# Editing a nanobody against a Nocardia carrier domain-containing protein

The target is a carrier domain-containing protein from Nocardia: MTAAFVVGERVSEMFRRGLHVTEIDVDIPLLDYGLDSVRSAELVIELERAFGVEITDAEAAELYTARDVIDCVTTKMGHTGVGA

The starting nanobody, numbered sequentially along its chain: EVQLVESGGGVVQPGGSLRLSCAASGFTFSNYVMYWYRQAAGIERELIASILDDGSTYYVDSVKGRFTISRDNSENTMYLQMNSLRAEDTGLYYCAAVDAREGSFAGVTDYWGQGTLVTVSS

Predicted structure:
Amino acid sequence: MTAAFVVGERVSEMFRRGLHVTEIDVDIPLLDYGLDSVRSAELVIELERAFGVEITDAEAAELYTARDVIDCVTTKMGHTGVGA
Amino acid sequence: EVQLVESGGGVVQPGGSLRLSCAASGFTFSNYVMYWYRQAAGIERELIASILDDGSTYYVDSVKGRFTISRDNSENTMYLQMNSLRAEDTGLYYCAAVDAREGSFAGVTDYWGQGTLVTVSS
């Protein structure tokens, strides 16, 4: 079992549900699925809650696709117990 | 001054067609992702179609094969061709615009029209 697999499946489910789509292509810009000012703020809060991580404004500025989100969250979960 | 003005709504029988327009001004239209949303009475506004600044499109499942989104950057106008209309397509249709260069979770600048009413009645 890998953290990346668990994160990828859960992020995809969150986006499918929140955007009312059957599938998410992880490399398609989230703008294509209707990302607006309200939804972007809500999704960051949901991600932080779901994975127990903090996503800073600087980190959020680099998140354009579902792949970006998965990579960000996976990295933060993999580093949680290291040197903190 | 930014404006998005929808037009083309009306009353149509089931199975009919309508073409909506969204005329945009006050920003560089070609830099923006454009959307159509709809809102039925008592329901949250829902995305139905999007067209990116590069022309690529997305549709929600309920309208795929029936609706076609398009844009004409020389006219600063987006369109929605709606075919095979059903009663559940009744609602207020909004256009929206988001700067394609700001499509990250850090912040999104969005603009919204006032909506045009589509009624599909038997």

All structures and binding outcomes here are computed predictions, not laboratory measurements.

## Round 1: Val33Met

Set against the starting design, our first baseline, the Val33Met variant is predicted to be a weaker binder. The edit swaps a short, branched side chain in the binder's CDR1 loop for a longer, flexible one. Neither version has a reliable placement on the target, so contacts cannot explain the loss. Val33 stays.

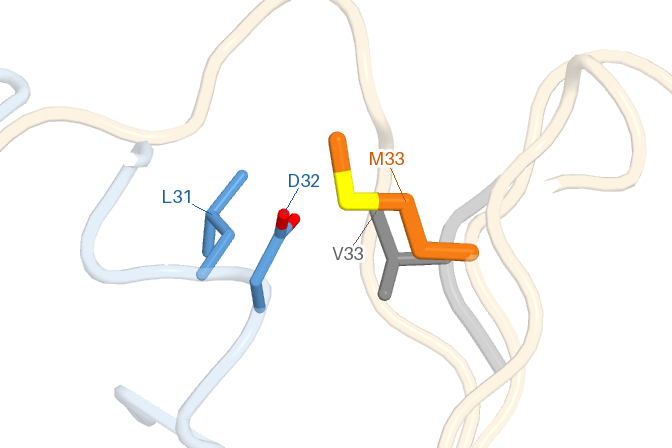
Val33Met, with the old side chain in gray, the new one in orange, and target residues Leu31 and Asp32 in blue. Here and below, any dashes link polar atoms that lie close in one sampled model; the discussion ignores those that don't recur across predictions.

## Round 2: Ser50Asp

The model says Ser50Asp leaves binding about where it was. The baseline offers no dependable contacts for comparison, and the new CDR2 aspartate only grazes the target's Asp32. A glancing approach between acidic side chains probably has little to offer, and the baseline keeps Ser50.

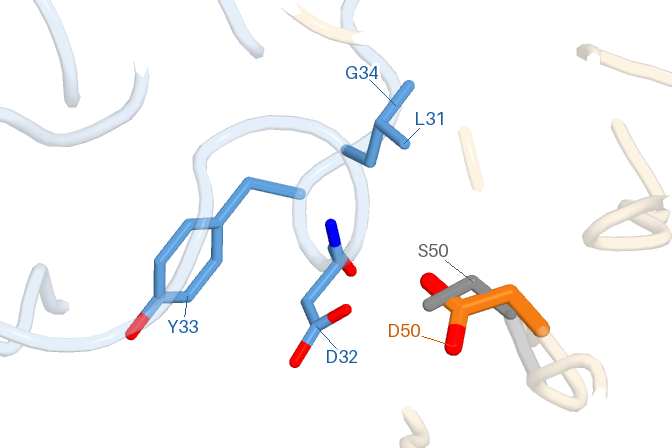
Ser50Asp with target residues Leu31, Asp32, Tyr33 and Gly34.

## Round 3: Phe105Tyr

In simulations of the complex, the Phe105Tyr variant is predicted to bind less favorably than the baseline. This CDR3 edit keeps the aromatic ring and adds a hydroxyl at its tip. The binding geometry is uncertain with either ring, leaving the cause open, and the edit is dropped.

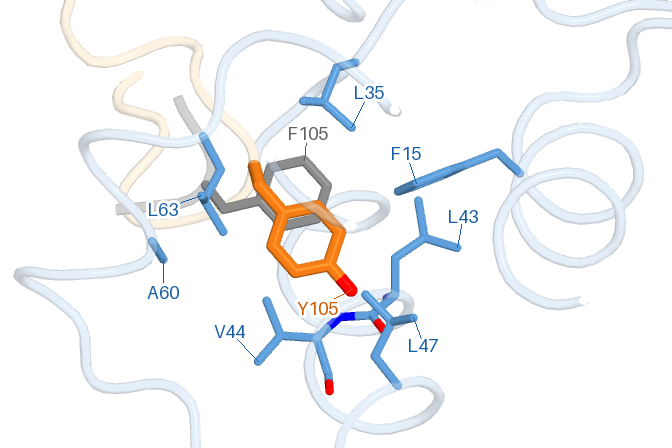
Phe105Tyr with target residues including Phe15, Leu35, Val44 and Leu63.

## Round 4: Ala106Trp

In silico, Ala106Trp should lower affinity for the target. A methyl group in CDR3 becomes a bulky indole, which may be hard to accommodate. That is only a guess, since neither design docks convincingly. Ala106 remains.

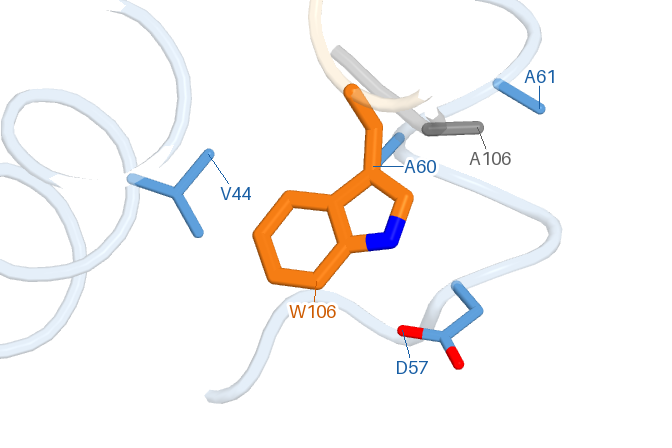
Ala106Trp with target residues Val44, Asp57, Ala60 and Ala61.

## Round 5: Gly103Arg

Introduced into the baseline, Gly103Arg produces a predicted loss in binding. Glycine allows backbone turns that other residues resist, and CDR3 may need that freedom. There is no trustworthy complex before or after the edit to check this against. The binder keeps Gly103.

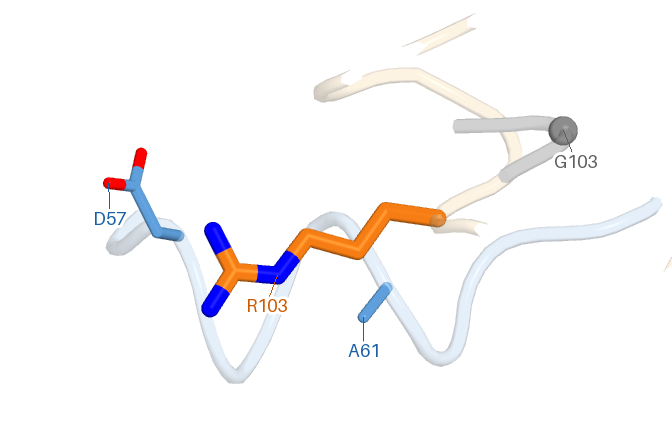
Gly103Arg with target residues Asp57 and Ala61, the old binder overlaid on the new pose.

## Round 6: Asp110Leu

Compared with the baseline, the Asp110Leu variant is computed to be a weaker binder. CDR3 trades a negative charge for a hydrophobic side chain of similar shape. With both complexes unresolved, no particular contact accounts for the result, and Asp110 stays.

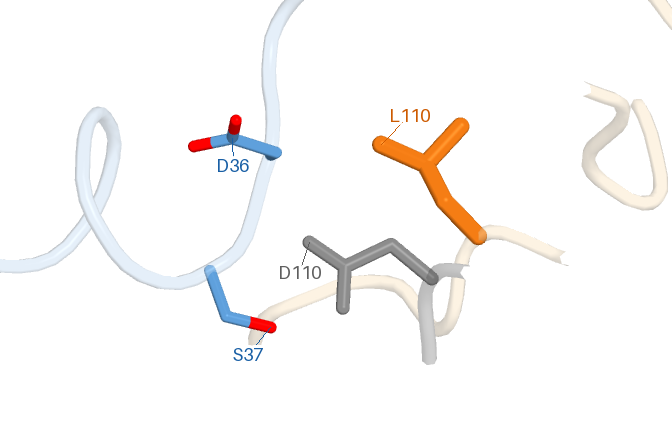
Asp110Leu with target residues Asp36 and Ser37.

## Round 7: Phe105Asn

According to the model, Phe105Asn weakens the interface. The binder still finds no definite seat on the target. Asparagine and tyrosine differ greatly in size but are both more polar than phenylalanine, which hints that polarity is unwelcome at this position. The edit is set aside.

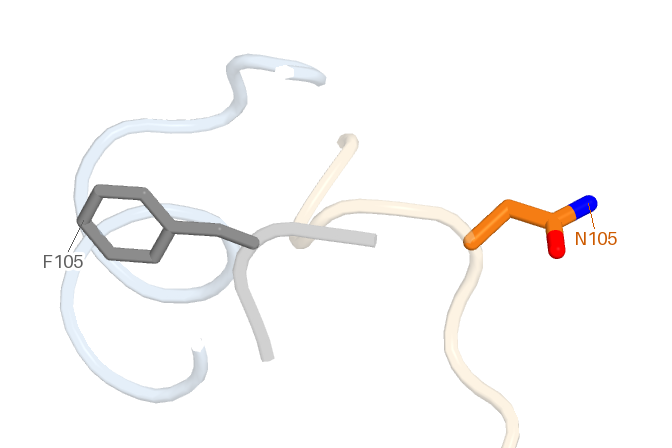
Phe105Asn, with the old binder overlaid on the new pose and no target residue near enough to draw.

## Round 8: Ala106Ile

In simulations of the complex, the Ala106Ile variant is predicted to bind less favorably than the baseline. Neither structure is certain enough to read contacts from. Still, isoleucine follows tryptophan as a larger replacement that fares worse, suggesting limited room in this part of CDR3. Alanine is retained.

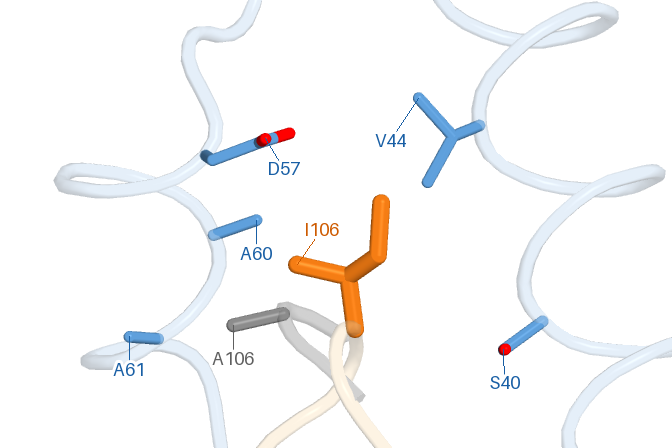
Ala106Ile with target residues Ser40, Val44, Asp57, Ala60 and Ala61.

## Round 9: Tyr35Val

Tyr35Val is expected to lower affinity for the target. It strips CDR1 of both a broad aromatic surface and a hydrogen-bonding hydroxyl. Without a settled binding orientation for either design, we cannot tell which matters. The binder's Tyr35 stays.

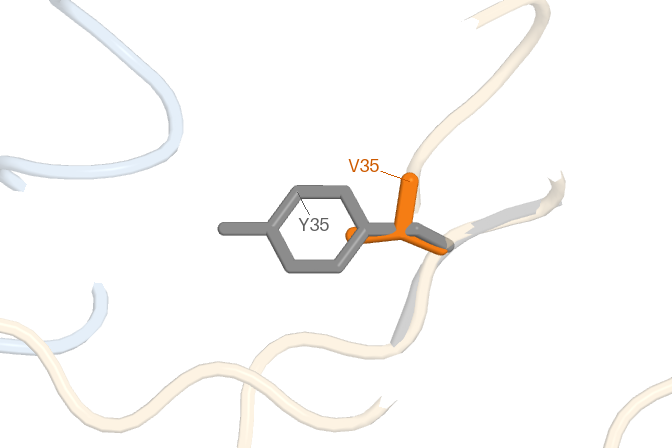
Tyr35Val, with the old binder superimposed on the new pose and no target residue within drawing range.

## Round 10: Gly103Leu

Placed in the baseline, Gly103Leu produces a computed loss in binding. The docking is again uncertain on both sides of the edit. A hydrophobic replacement has now lost ground just as a charged one has, consistent with CDR3 needing glycine's small size or flexibility here. The baseline is unchanged.

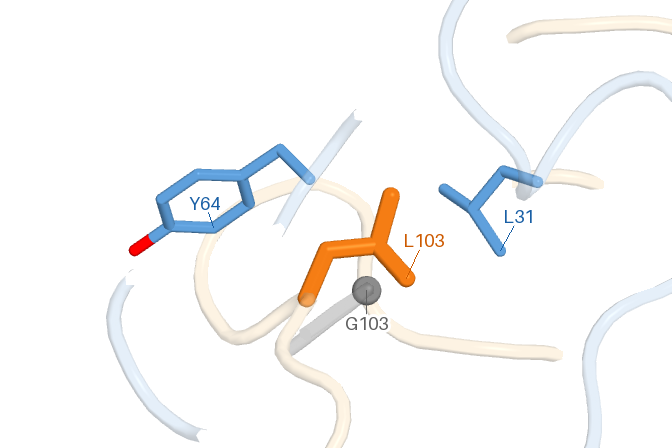
Gly103Leu with target residues Leu31 and Tyr64.

## Round 11: Phe105Leu

Set against the baseline, the Phe105Leu variant is predicted to be a stronger binder. Where the phenylalanine design has no reliable placement, Leu105 nestles among the target's Leu30, Leu35, Ser40, Leu43, Val44 and Leu63. Its backbone also hydrogen bonds to the backbones of target Ala60 and Leu63.

This is a largely aliphatic pocket. Leucine plausibly suits it by being greasy, unlike asparagine, and more compact and adaptable than the rings of phenylalanine and tyrosine. The variant becomes the new baseline.

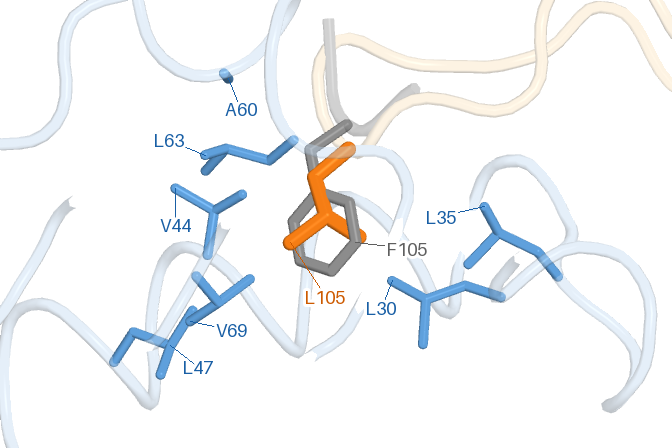
Phe105Leu with target residues including Leu30, Leu35, Val44, Ala60 and Leu63.

## Round 12: Leu52Ala

The model says Leu52Ala strengthens the interface. In the baseline, Leu52 of CDR2 rests against the target's Asp32, whereas alanine hardly reaches it. A carboxylate prefers water or hydrogen-bond donors to hydrocarbon, so trimming the leucine may relieve a chemical mismatch. The edit is carried forward alongside Phe105Leu.

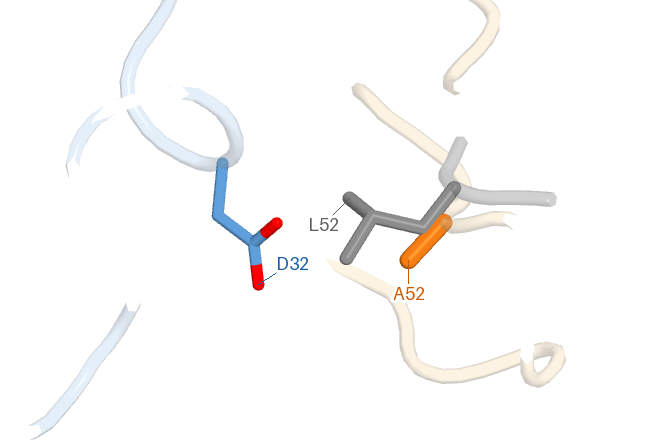
Leu52Ala with target residue Asp32.

## Round 13: Gly107Leu

In simulations, the Gly107Leu variant is computed to bind far more favorably than the baseline. Gly107 in CDR3 merely brushes the target's Ser40, while leucine lies against target Leu35, Asp36 and Ser37.

The binder's Tyr35 changes partners too. It gives up a hydrogen bond to the backbone of target Leu31, along with its packing against Leu31 and Gly34. It now bonds to the backbone of target Leu35 and leans on Leu35 and Asp36. The gain may reflect both the newly covered surface and this rearrangement, which brings CDR1 and CDR3 onto the same stretch of target. Gly107Leu joins the baseline.

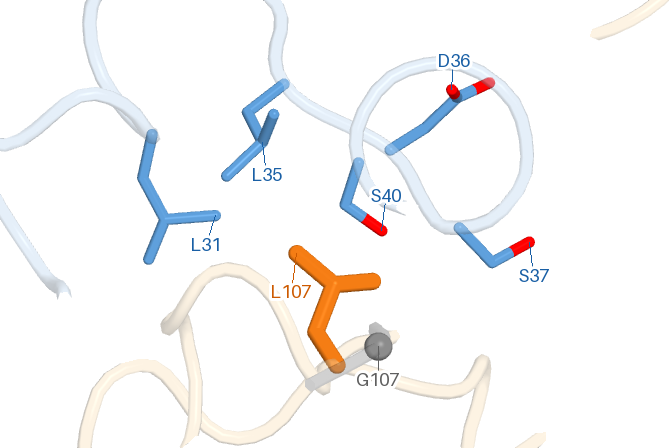
Gly107Leu with target residues Leu31, Leu35, Asp36, Ser37 and Ser40.

## Round 14: Arg101Gln

In silico, Arg101Gln should reduce affinity. This CDR3 position hydrogen bonds to the target's Tyr64 through its own backbone, and glutamine keeps that bond, so the contacts do not explain the drop. Arginine's positive charge might help at longer range against an acidic target. Arg101 stays.

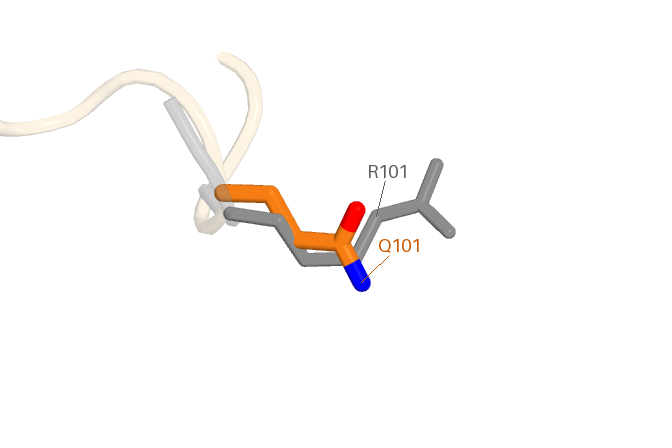
Arg101Gln, with no target residue close enough to be shown.

## Round 15: Tyr58Arg

Introduced into the baseline, Tyr58Arg produces a large predicted loss in binding. Tyr58 in CDR2 lies against the target's Val21, Tyr33, Gly34 and Arg39, and hydrogen bonds to Arg39 and the backbone of Leu19. Arginine loses those bonds and touches only target Asp32 and Tyr33.

Elsewhere, the binder's Tyr35 leaves target Leu35 and Asp36 for the backbone of Leu31, and the binder's Asp110 comes near the like charge of target Asp36. A new backbone hydrogen bond between binder Ala106 and target Ala60 evidently does not compensate. The edit is rejected.

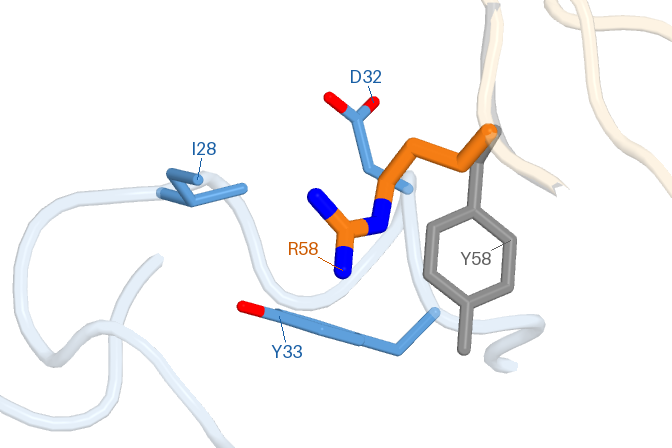
Tyr58Arg with target residues Ile28, Asp32 and Tyr33, the old binder overlaid on the new pose.

## Round 16: Ala106Val

Next to the baseline, the Ala106Val variant is modelled as a much weaker binder. Alanine sits against the target's Ala60 and Ala61, and valine keeps those neighbors while also reaching Asp57. Other contacts appear: binder Tyr35 meets target Gly34, binder Val98 meets target Leu31, and binder Ser104 hydrogen bonds to the backbone of target Ala61.

In exchange, binder Tyr35 loses its packing against target Leu35, and binder Ser56 loses both its packing and its hydrogen bond with target Asp32. Extra bulk against the target helix may nudge the rest of the interface out of line, which would also fit the tryptophan and isoleucine results. Ala106 is kept.

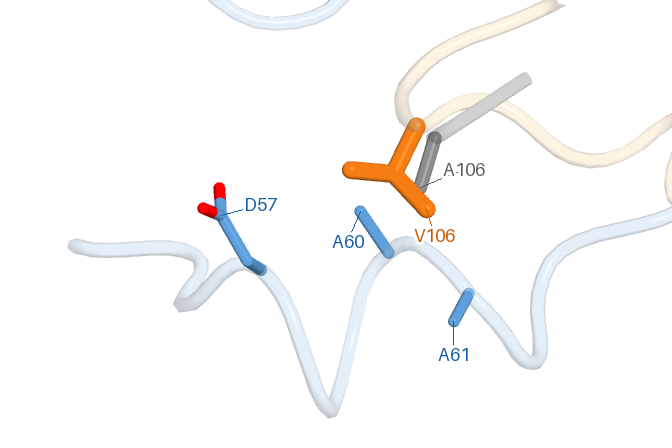
Ala106Val with target residues Asp57, Ala60 and Ala61.

## Round 17: Leu107Arg

The model says Leu107Arg greatly weakens the interface. Leucine's contacts with target Leu35, Asp36 and Ser37 vanish, and arginine finds no lasting partner, even though Asp36 might look like an invitation to a salt bridge.

The binder shifts on the target. Its Tyr35 moves from target Leu35 and Asp36 back to Gly34 and the backbone of Leu31, while its framework Tyr37 hydrogen bonds to the backbone of target Gly34. Close nonpolar packing seems to matter more here than complementary charge. Leu107 remains.

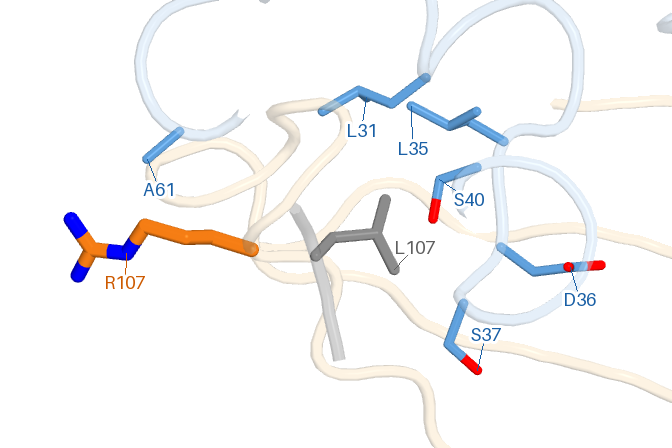
Leu107Arg with target residues including Leu35, Asp36, Ser37 and Ser40.

## Round 18: Leu105Glu

In simulations of the complex, the Leu105Glu variant is predicted to bind far less favorably than the baseline. Leucine sits among target Leu30, Leu35, Ser40, Val44 and Leu63, with backbone hydrogen bonds to Ala60 and Leu63. With glutamate, the binder can no longer be placed with confidence. Burying a charge in that oily pocket is probably too costly, echoing the earlier polar replacements. The baseline keeps Leu105.

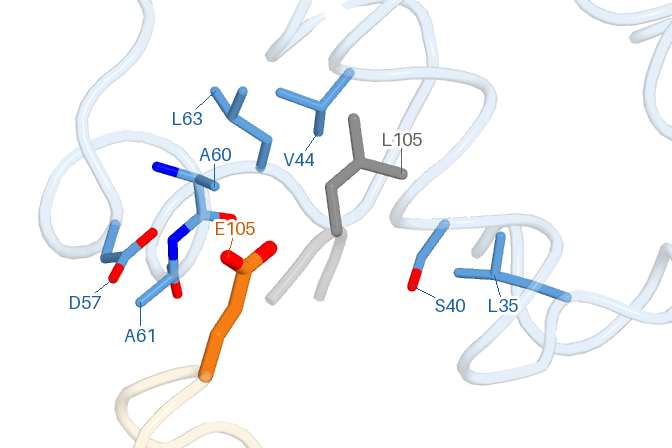
Leu105Glu, with the variant overlaid on the earlier design's pose and target residues including Leu35, Ser40, Val44 and Leu63.

## Round 19: Tyr58Gln

In silico, Tyr58Gln should lower affinity sharply. Tyrosine's network with target Leu19, Val21, Tyr33, Gly34 and Arg39 gives way to faint contact with Ile28 and Asp32. The binder's Ser56 also loses its hydrogen bond to target Asp32, although binder Ala106 gains a backbone bond to target Ala60.

Glutamine and arginine can both form hydrogen bonds, yet neither replaces tyrosine. The likely missing ingredient is a rigid ring that covers surface while holding a polar group in position. Tyr58 stays.

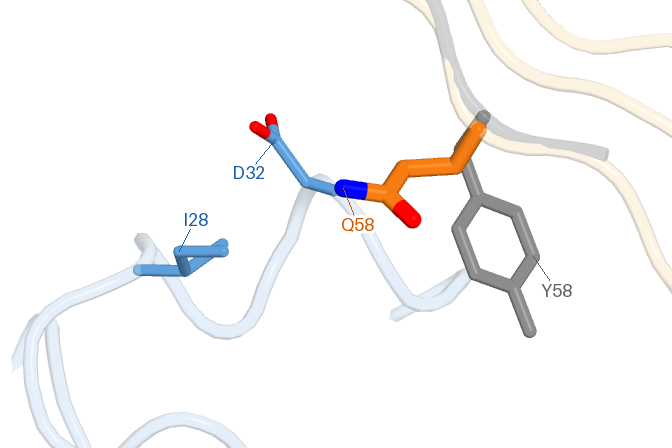
Tyr58Gln with target residues Ile28 and Asp32, the old binder superimposed on the new pose.

## The final design: Leu52Ala/Phe105Leu/Gly107Leu

The best design in the series is Leu52Ala/Phe105Leu/Gly107Leu. It is predicted to bind far better than the starting nanobody, and its interface is modelled with confidence.

Its sequence is: EVQLVESGGGVVQPGGSLRLSCAASGFTFSNYVMYWYRQAAGIERELIASIADDGSTYYVDSVKGRFTISRDNSENTMYLQMNSLRAEDTGLYYCAAVDAREGSLALVTDYWGQGTLVTVSS

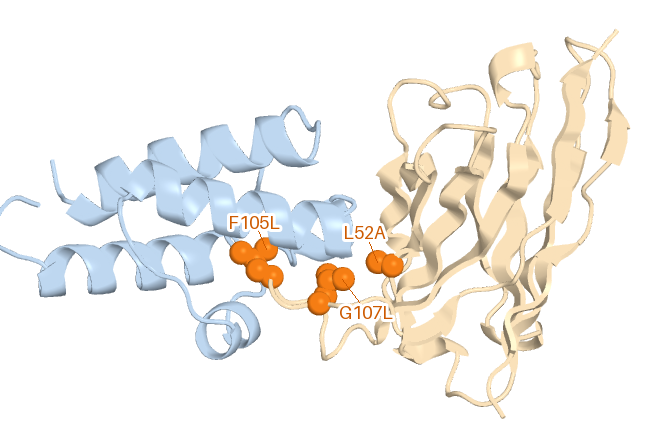
The final complex, with the target in pale blue, the binder in pale orange, and the Leu52Ala/Phe105Leu/Gly107Leu side chains as orange spheres.

## What this target wants from a binder

The predictions favor a leucine, alanine, leucine run at binder positions 105 to 107. Leu105 occupies the hydrophobic pocket around target Leu30, Leu35, Val44 and Leu63, where aromatic, polar and acidic alternatives all fare worse. Position 106 faces target Ala60 and Ala61 and appears to need a small side chain, with even valine too much. At 107, leucine covers target Leu35 through Ser37, which neither glycine nor arginine manages.

Binder tyrosines carry much of the remaining modelled interface. Tyr58 combines ring packing with hydrogen bonds to target Leu19 and Arg39, and Tyr35 engages target Leu35 and Asp36. Further hydrogen bonds link binder Tyr37 to target Asp36, binder Ser56 to target Asp32, and binder Ser104 to the backbone of target Ala60, though no edit tests these positions.

Beside target Asp32, the predictions prefer alanine to leucine at binder position 52. The binder's Asp54 also sits near that acid, a possible repulsion left untested. The binder's Val33, Arg101, Gly103 and Asp110 each outperform the replacements tried, for reasons that remain uncertain.

Above all, the predictions favor keeping polarity out of position 105, bulk out of 106 and positive charge out of 107, and they argue against trading the ring at 58 for a flexible polar chain.